Engineer: The target is a thioredoxin domain-containing protein from Betaproteobacteria: MSNRLMSNLLVACLCAEWCDTCRKYRPDFVALGQEFSQHRFVWIDIEDQGDLVIDIEIENFPTLLVAQGSRLLFAGTMLPHIGHLRRLLQTLDESAVPQVGELSPVELAAFHTLAAQLDRGKA

The starting nanobody, numbered sequentially along its chain, is: QVQLQESGGGLVQPGGSLRLSCAASGTISRNKFMGWYRQAPGKERELVASISSGGRAYYAESVEGRFTISRDNVKNTLYLQMNSLKPEDTAMYYCRDHGYGSWGQGTQVTVSS

Here is the predicted structure of the unmutated complex.
Amino acid sequence: MSNRLMSNLLVACLCAEWCDTCRKYRPDFVALGQEFSQHRFVWIDIEDQGDLVIDIEIENFPTLLVAQGSRLLFAGTMLPHIGHLRRLLQTLDESAVPQVGELSPVELAAFHTLAAQLDRGKA
Amino acid sequence: QVQLQESGGGLVQPGGSLRLSCAASGTISRNKFMGWYRQAPGKERELVASISSGGRAYYAESVEGRFTISRDNVKNTLYLQMNSLKPEDTAMYYCRDHGYGSWGQGTQVTVSS
Repeated sequence: MSNRLMSNLLVACLCAEWCDTCRKYRPDFVALGQEFSQHRFVWIDIEDQGDLVIDIEIENFPTLLVAQGSRLLFAGTMLPHIGHLRRLLQTLDESAVPQVGELSPVELAAFHTLAAQLDRGKA
Repeated sequence: QVQLQESGGGLVQPGGSLRLSCAASGTISRNKFMGWYRQAPGKERELVASISSGGRAYYAESVEGRFTISRDNVKNTLYLQMNSLKPEDTAMYYCRDHGYGSWGQGTQVTVSS
């Protein structure tokens, strides 16, 4: 059952091209998407796609969203080492426990909206 | 309707200082990055500095250590303190609200002789 929860996940990274951390993280994010090819990895530039993230408070980069459909499994800032995201995805495969408990209702609503918008845009 | 009004530009000698201000009316300051950008003639507009609603700042490499971005969320005002100015800092400087993509009209900074 855990493999089904890990299948067809949306994994979105919110970042900015002008941020050095983001430029270094992006190749690792792309490579991880090839490793987890059952999931949809999406890179969101907060300048190019500002309308998608207009209601999301972004304090630091990278900011990650992991969802199944519109259901949030993770939302928030992550340390910029790809092993953290890899470990999160492996943990979700073993246990279907969402990791969004520290977000306010406003933050949760903003990430739910983003997840829904990205789900409607899937090919 | 978000309006951004920059001020504080001018002519200054190399090594001098300027402080830019950006007054925002109707701005959504609580959950968006705001930033200062600049455009020199014949060049693309580039980010100079960006700041989160919580005060975390990011800088272009060319200005780090010389420029300081700050914001006042009560007054809805964004600032750029520019020290140790160089001729290559000459540009039109723009304030931007990243969420809406809105730009001000700009304020000219000229560093010469």

Analyst: All structures and binding changes here are computed predictions, not laboratory measurements.

Engineer: What does N31→D + F33→L + S52→F + G54→S do to the nanobody?

Analyst: In CDR1, N31 rests against target E57, and F33 against W18, I46, I58 and F61. In CDR2, S52 and the G54 backbone hydrogen-bond to target E59. Predicted binding is weaker, with no reliable pose to inspect. Shrinking F33 or crowding E59 could be responsible.

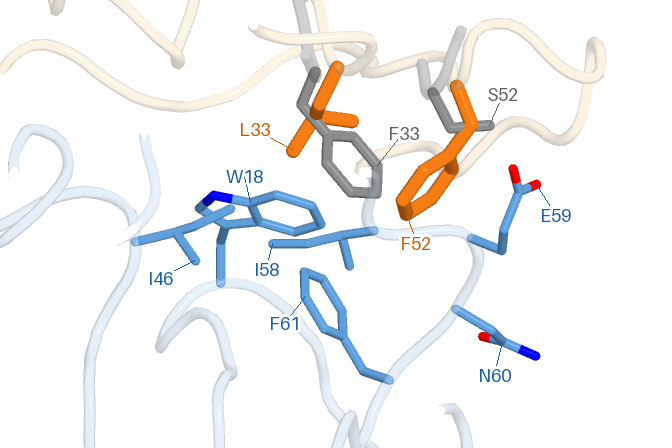
F33→L and S52→F near target W18, I46, I58, E59 and F61, with old side chains gray, new ones orange and target residues blue. Only one of the repeated predictions is pictured each time, with dashes for its possible hydrogen bonds; the text goes by what most predictions agree on, which may be fewer bonds.

Engineer: And S52→N + G55→R + R56→N + A57→T, all in CDR2?

Analyst: S52 bonds to target E59, G55 grazes it, R56 bonds to target N60, and A57 has no lasting contact. Predicted affinity falls. The placement is uncertain, so disrupted hydrogen bonding is only a guess.

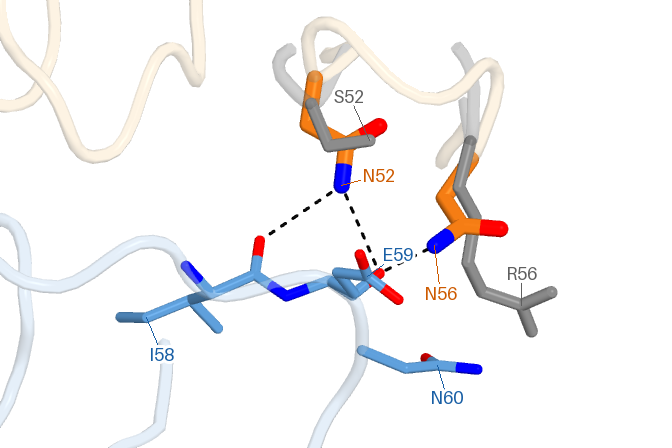
S52→N and R56→N beside target I58, E59 and N60.

Engineer: What about F33→P alone?

Analyst: That replaces the ring lying against the target's hydrophobic W18, I46, I58 and F61. Predicted binding is much weaker, and no convincing complex forms. Proline probably leaves that patch uncovered and may distort the nanobody's backbone.

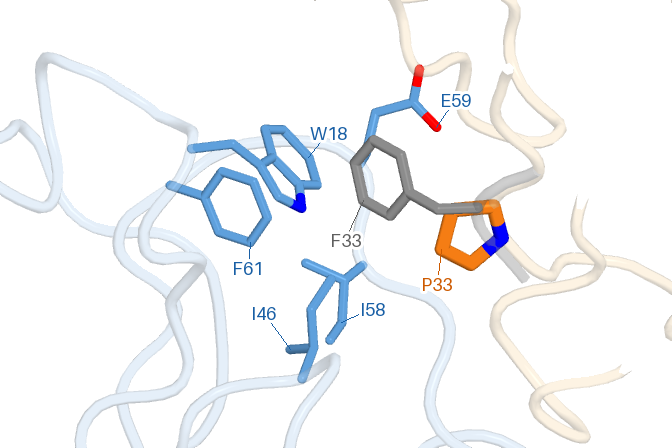
F33→P laid onto the parent's pose, with target W18, I46, I58, E59 and F61.

Engineer: How does S52→T + H98→F + G99→Y fare?

Analyst: S52 bonds to target E59. In CDR3, H98 touches target W18 and hydrogen-bonds to E47, while G99 skims G50, D51 and I54. Predicted affinity is far lower. Two neighboring aromatic rings may overfill the space, but the pose is too doubtful to tell.

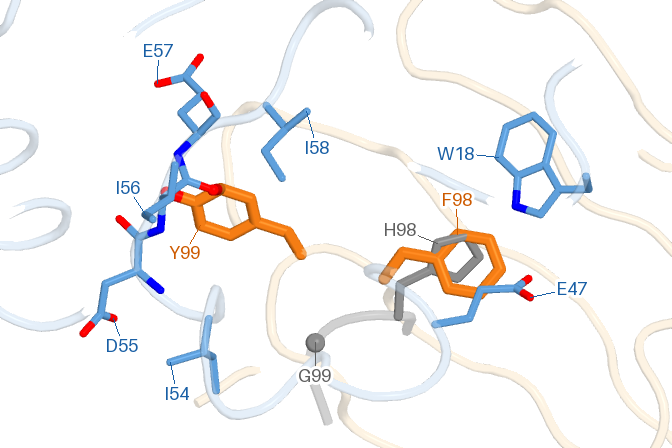
H98→F and G99→Y near target W18, E47 and I54.

Engineer: Take S52→N + G55→N + R56→Q + Y100→H.

Analyst: The three CDR2 residues face target E59 and N60, and Y100 in CDR3 leans on target I54. This mutant is expected to be a weaker binder. There are no dependable contacts to explain it, though S52→N recurs.

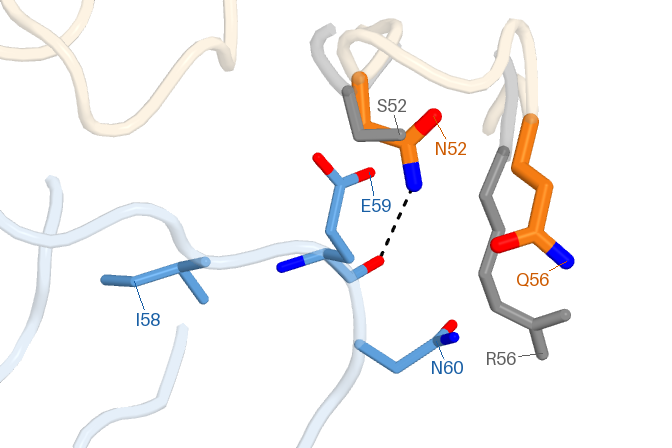
S52→N and R56→Q beside target I58, E59 and N60.

Engineer: What happens with K32→R + S52→N + R56→N?

Analyst: K32 in CDR1 lies against target I54, while S52 and R56 bond to E59 and N60. The combination is predicted to be harmful, and its docking is unresolved. Asparagine may be too large for the serine's place, but it never appears alone.

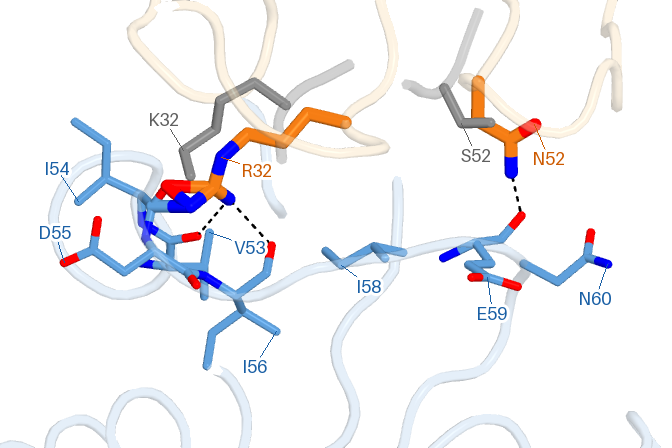
K32→R and S52→N near target I54, E59 and N60.

Engineer: And the single swap S53→K?

Analyst: S53 in CDR2 hydrogen-bonds to target E57. The swap is predicted to be harmless, leaving binding about the same. Lysine only brushes target E57 and E59, so the serine's bond seems dispensable, or favorable charge offsets its loss. The parent sequence stays unchanged.

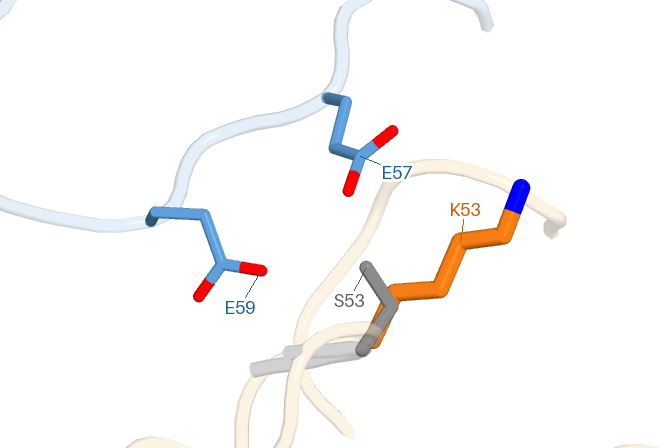
S53→K beside target E57 and E59.

Engineer: What about K32→R + S52→V + G99→P?

Analyst: K32 touches target I54, G99 just reaches it, and S52 bonds to E59. Predicted affinity is lower, without a trustworthy pose. Valine lacks serine's hydroxyl and proline restricts the loop, and either could matter.

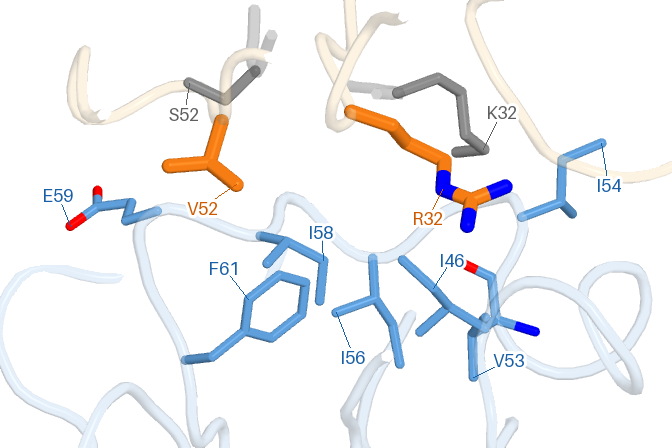
K32→R and S52→V near target I54, I58 and E59.

Engineer: Does G99→K change anything by itself?

Analyst: G99 makes only glancing contact with target G50, D51 and I54. Predicted binding weakens, and the nanobody finds no settled position. Despite the acidic neighborhood, this spot may need glycine's small size or backbone freedom.

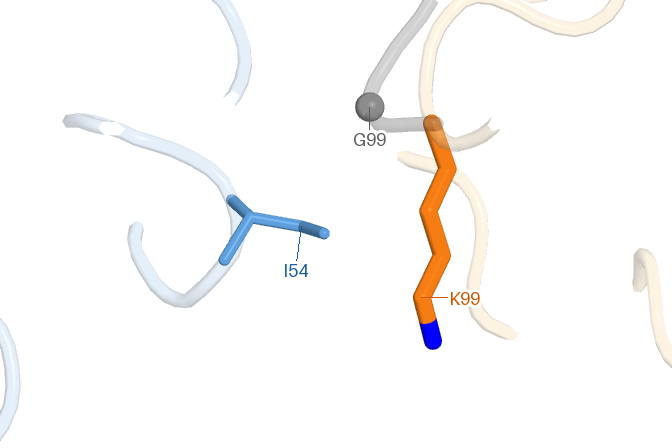
G99→K beside target I54.

Engineer: How about three histidines, K32→H + G54→H + Y58→H?

Analyst: K32 contacts target I54, and the G54 backbone bonds to E59. Y58 in CDR2 covers target W18, C19 and F61 and bonds to N60. Predicted affinity drops. The geometry is uncertain, but a smaller, more polar ring at 58 may cover that patch poorly.

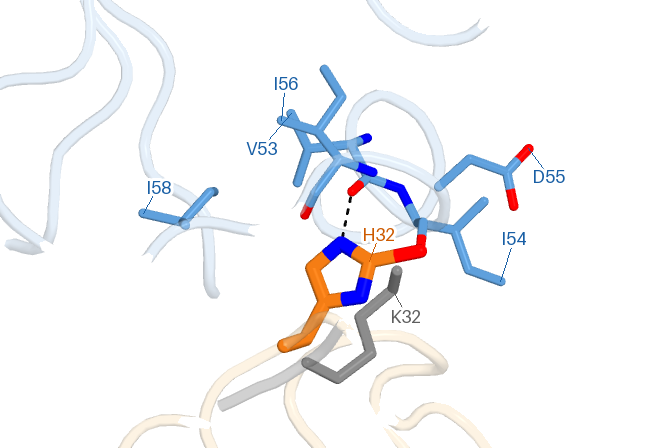
K32→H near target V53, I54, D55, I56 and I58.

Engineer: What does N31→K do?

Analyst: N31 sits against target E57. The mutant is expected to be a weaker binder. No credible pose shows why, but a positive charge near a glutamate is apparently not enough.

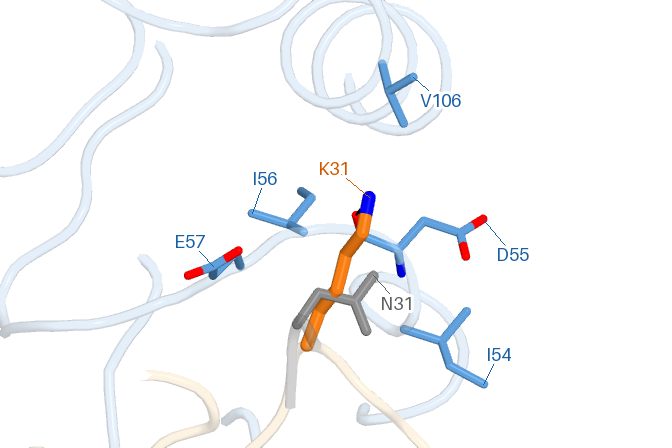
N31→K near target I54, D55, I56 and E57.

Engineer: And S52→P + S53→D + Y58→D + R96→F?

Analyst: S52, S53 and Y58 bond to target E59, E57 and N60 respectively, Y58 also covers W18, and R96 in CDR3 forms a salt bridge with target E47. Predicted binding is far weaker, with no clear docking. Plausibly the new aspartates repel this acidic surface, while an aromatic contact and the salt bridge disappear.

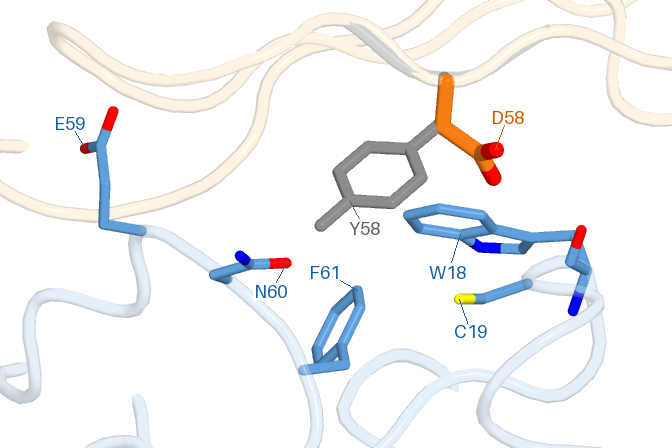
Y58→D laid onto the parent's pose, with target W18, C19, E59, N60 and F61.

Engineer: What about S50→A + S53→K + G54→A + Y58→F?

Analyst: In CDR2, S50 and Y58 touch target W18, while S53, G54 and Y58 bond to E57, E59 and N60 respectively. Predicted affinity rises, and this becomes the parent sequence. A50 still touches W18, K53 forms a salt bridge with E57, and A54 keeps the backbone bond. F58 loses the N60 bond but still covers W18, C19 and F61. Less polar surroundings may suit the tryptophan, though no swap can take sole credit, and S53→K alone was neutral.

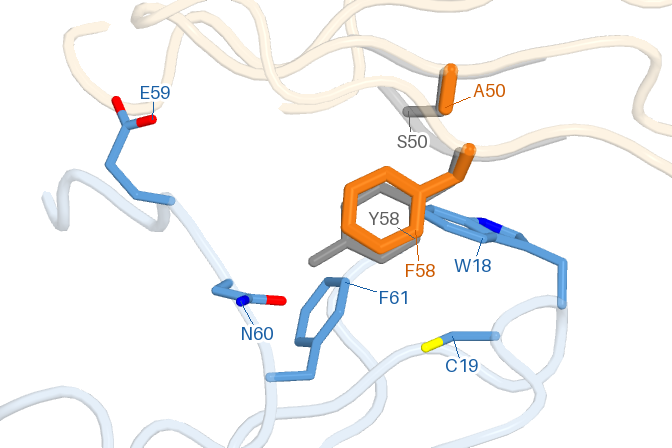
S50→A and Y58→F near target W18, C19, N60 and F61.

Engineer: From that parent, what does S29→M + K53→Y + H98→K do?

Analyst: S29 in CDR1 grazes target I54, K53 pairs with E57, and H98 touches W18 and bonds to E47. These swaps are predicted to be harmful. The pose is unreliable, but losing the salt bridge or putting a long, charged side chain at 98 might contribute.

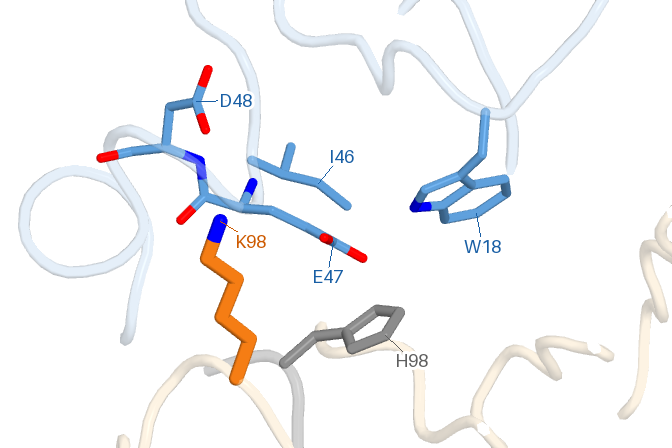
H98→K laid onto the parent's pose, with target W18, I46, E47 and D48.

Engineer: And S29→N + F33→L + F58→L?

Analyst: S29 is marginal at target I54, whereas F33 and F58 both press on target W18 and F61. Predicted affinity falls sharply, leaving no well-defined complex. Leucine is hydrophobic too, so the rings' size and flat shape probably matter.

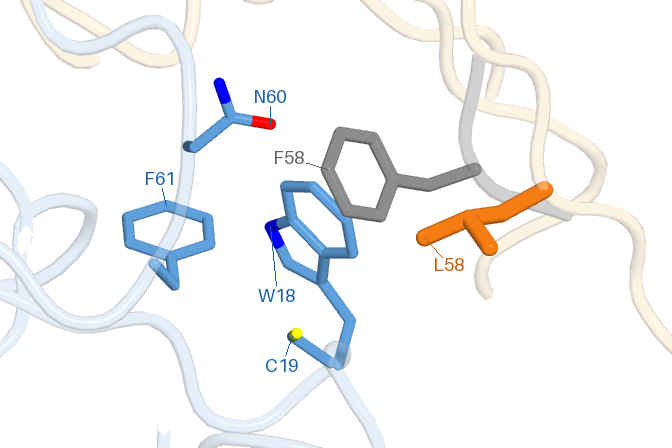
F58→L near target W18, C19, N60 and F61.

Engineer: What about H98→V on its own?

Analyst: H98 lies against target W18 and E47, hydrogen-bonding to the latter. Predicted binding is much stronger, and the swap joins the parent sequence. V98 gives up that bond and nestles against target I46 and E47, while the nanobody's framework Y37 gains packing against E47. A compact hydrophobic side chain likely fits better, consistent with the larger phenylalanine and lysine appearing in weaker mutants.

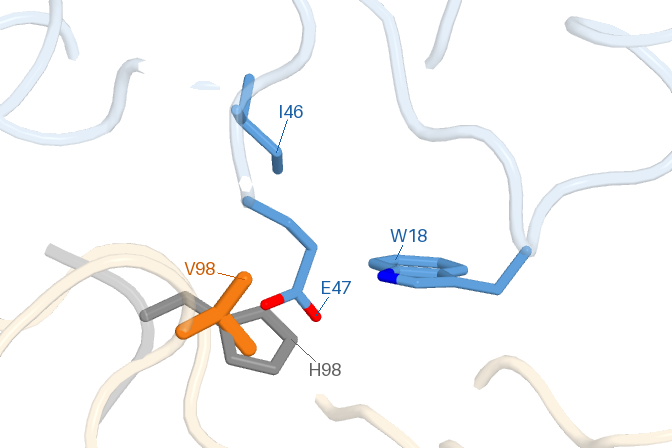
H98→V beside target W18, I46 and E47.

Engineer: How does I28→T + R56→N + A57→T fare?

Analyst: I28 in CDR1 and A57 have no lasting target contact, and R56 now just rests on target N60. Predicted affinity is higher, so all three carry forward. N56 hydrogen-bonds to target E59, including its backbone, while the threonines stay off the interface. The nanobody's K32 gains a bond to the target I54 backbone, and the K53 backbone gains one to E59. These bonds may explain the gain, though no swap is isolated. The earlier R56→N mutants, both predicted weaker, also replaced S52.

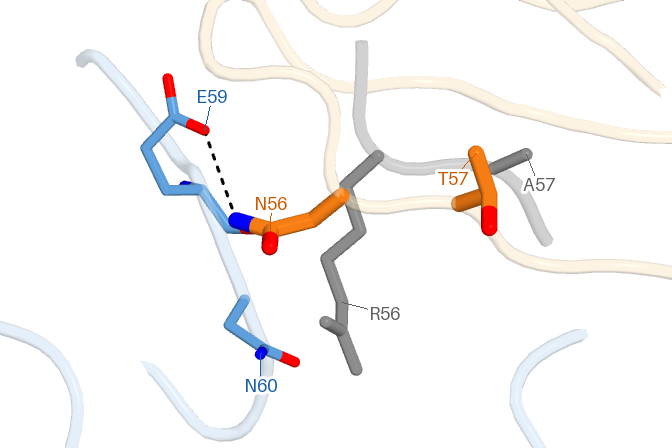
R56→N and A57→T near target E59 and N60.

Engineer: And F58→A + G99→H + Y100→I?

Analyst: F58 covers target W18, C19, N60 and F61, the G99 backbone now bonds to E47, and Y100 touches I54. This is expected to be a much weaker binder, with no dependable pose. Stripping the ring and replacing the glycine are both plausible causes.

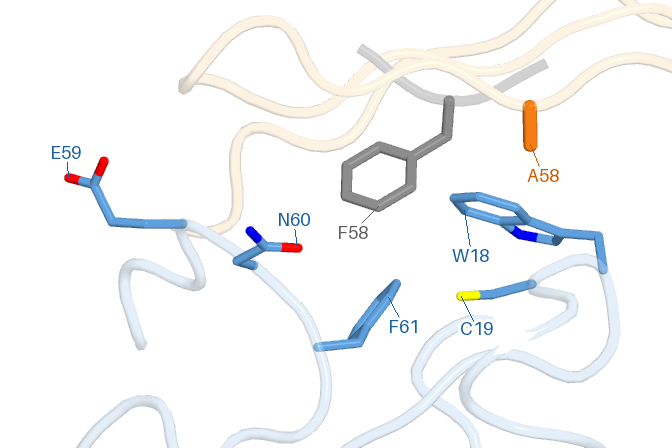
F58→A near target W18, C19, E59, N60 and F61.

Engineer: Which design is best overall?

Analyst: The one carrying I28→T + S50→A + S53→K + G54→A + R56→N + A57→T + Y58→F + H98→V. Its modelled interface is confident, and its predicted binding is far stronger than at the start: QVQLQESGGGLVQPGGSLRLSCAASGTTSRNKFMGWYRQAPGKERELVAAISKAGNTFYAESVEGRFTISRDNVKNTLYLQMNSLKPEDTAMYYCRDVGYGSWGQGTQVTVSS

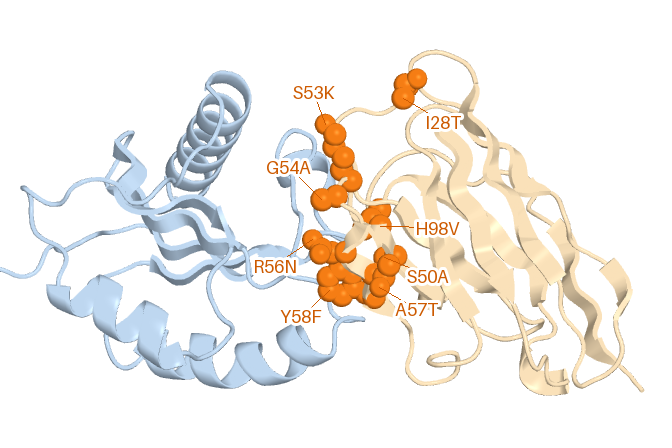
The final complex, with the target pale blue, the nanobody pale orange and side chains that differ from the start as orange spheres.

Engineer: So what does this target want from a binder?

Analyst: The predictions favor hydrophobic cover for target W18 and F61, from aromatic rings at nanobody positions 33 and 58, alongside L47 and A50. They favor compact valine at 98 against target I46, and K32 and Y100 at target I54.

Two target glutamates anchor the polar contacts. E47 takes the nanobody's R96 salt bridge and hydrogen bonds from Y37 and the G99 backbone. E59 takes bonds from S52, N56 and the backbones of 53 and 54.

The predictions argue against shrinking either ring, replacing G99, or adding lysine merely because an acid is nearby. Every mutant replacing S52 is also predicted weaker, although each includes other swaps, so the safest choice there is the small serine with its hydroxyl.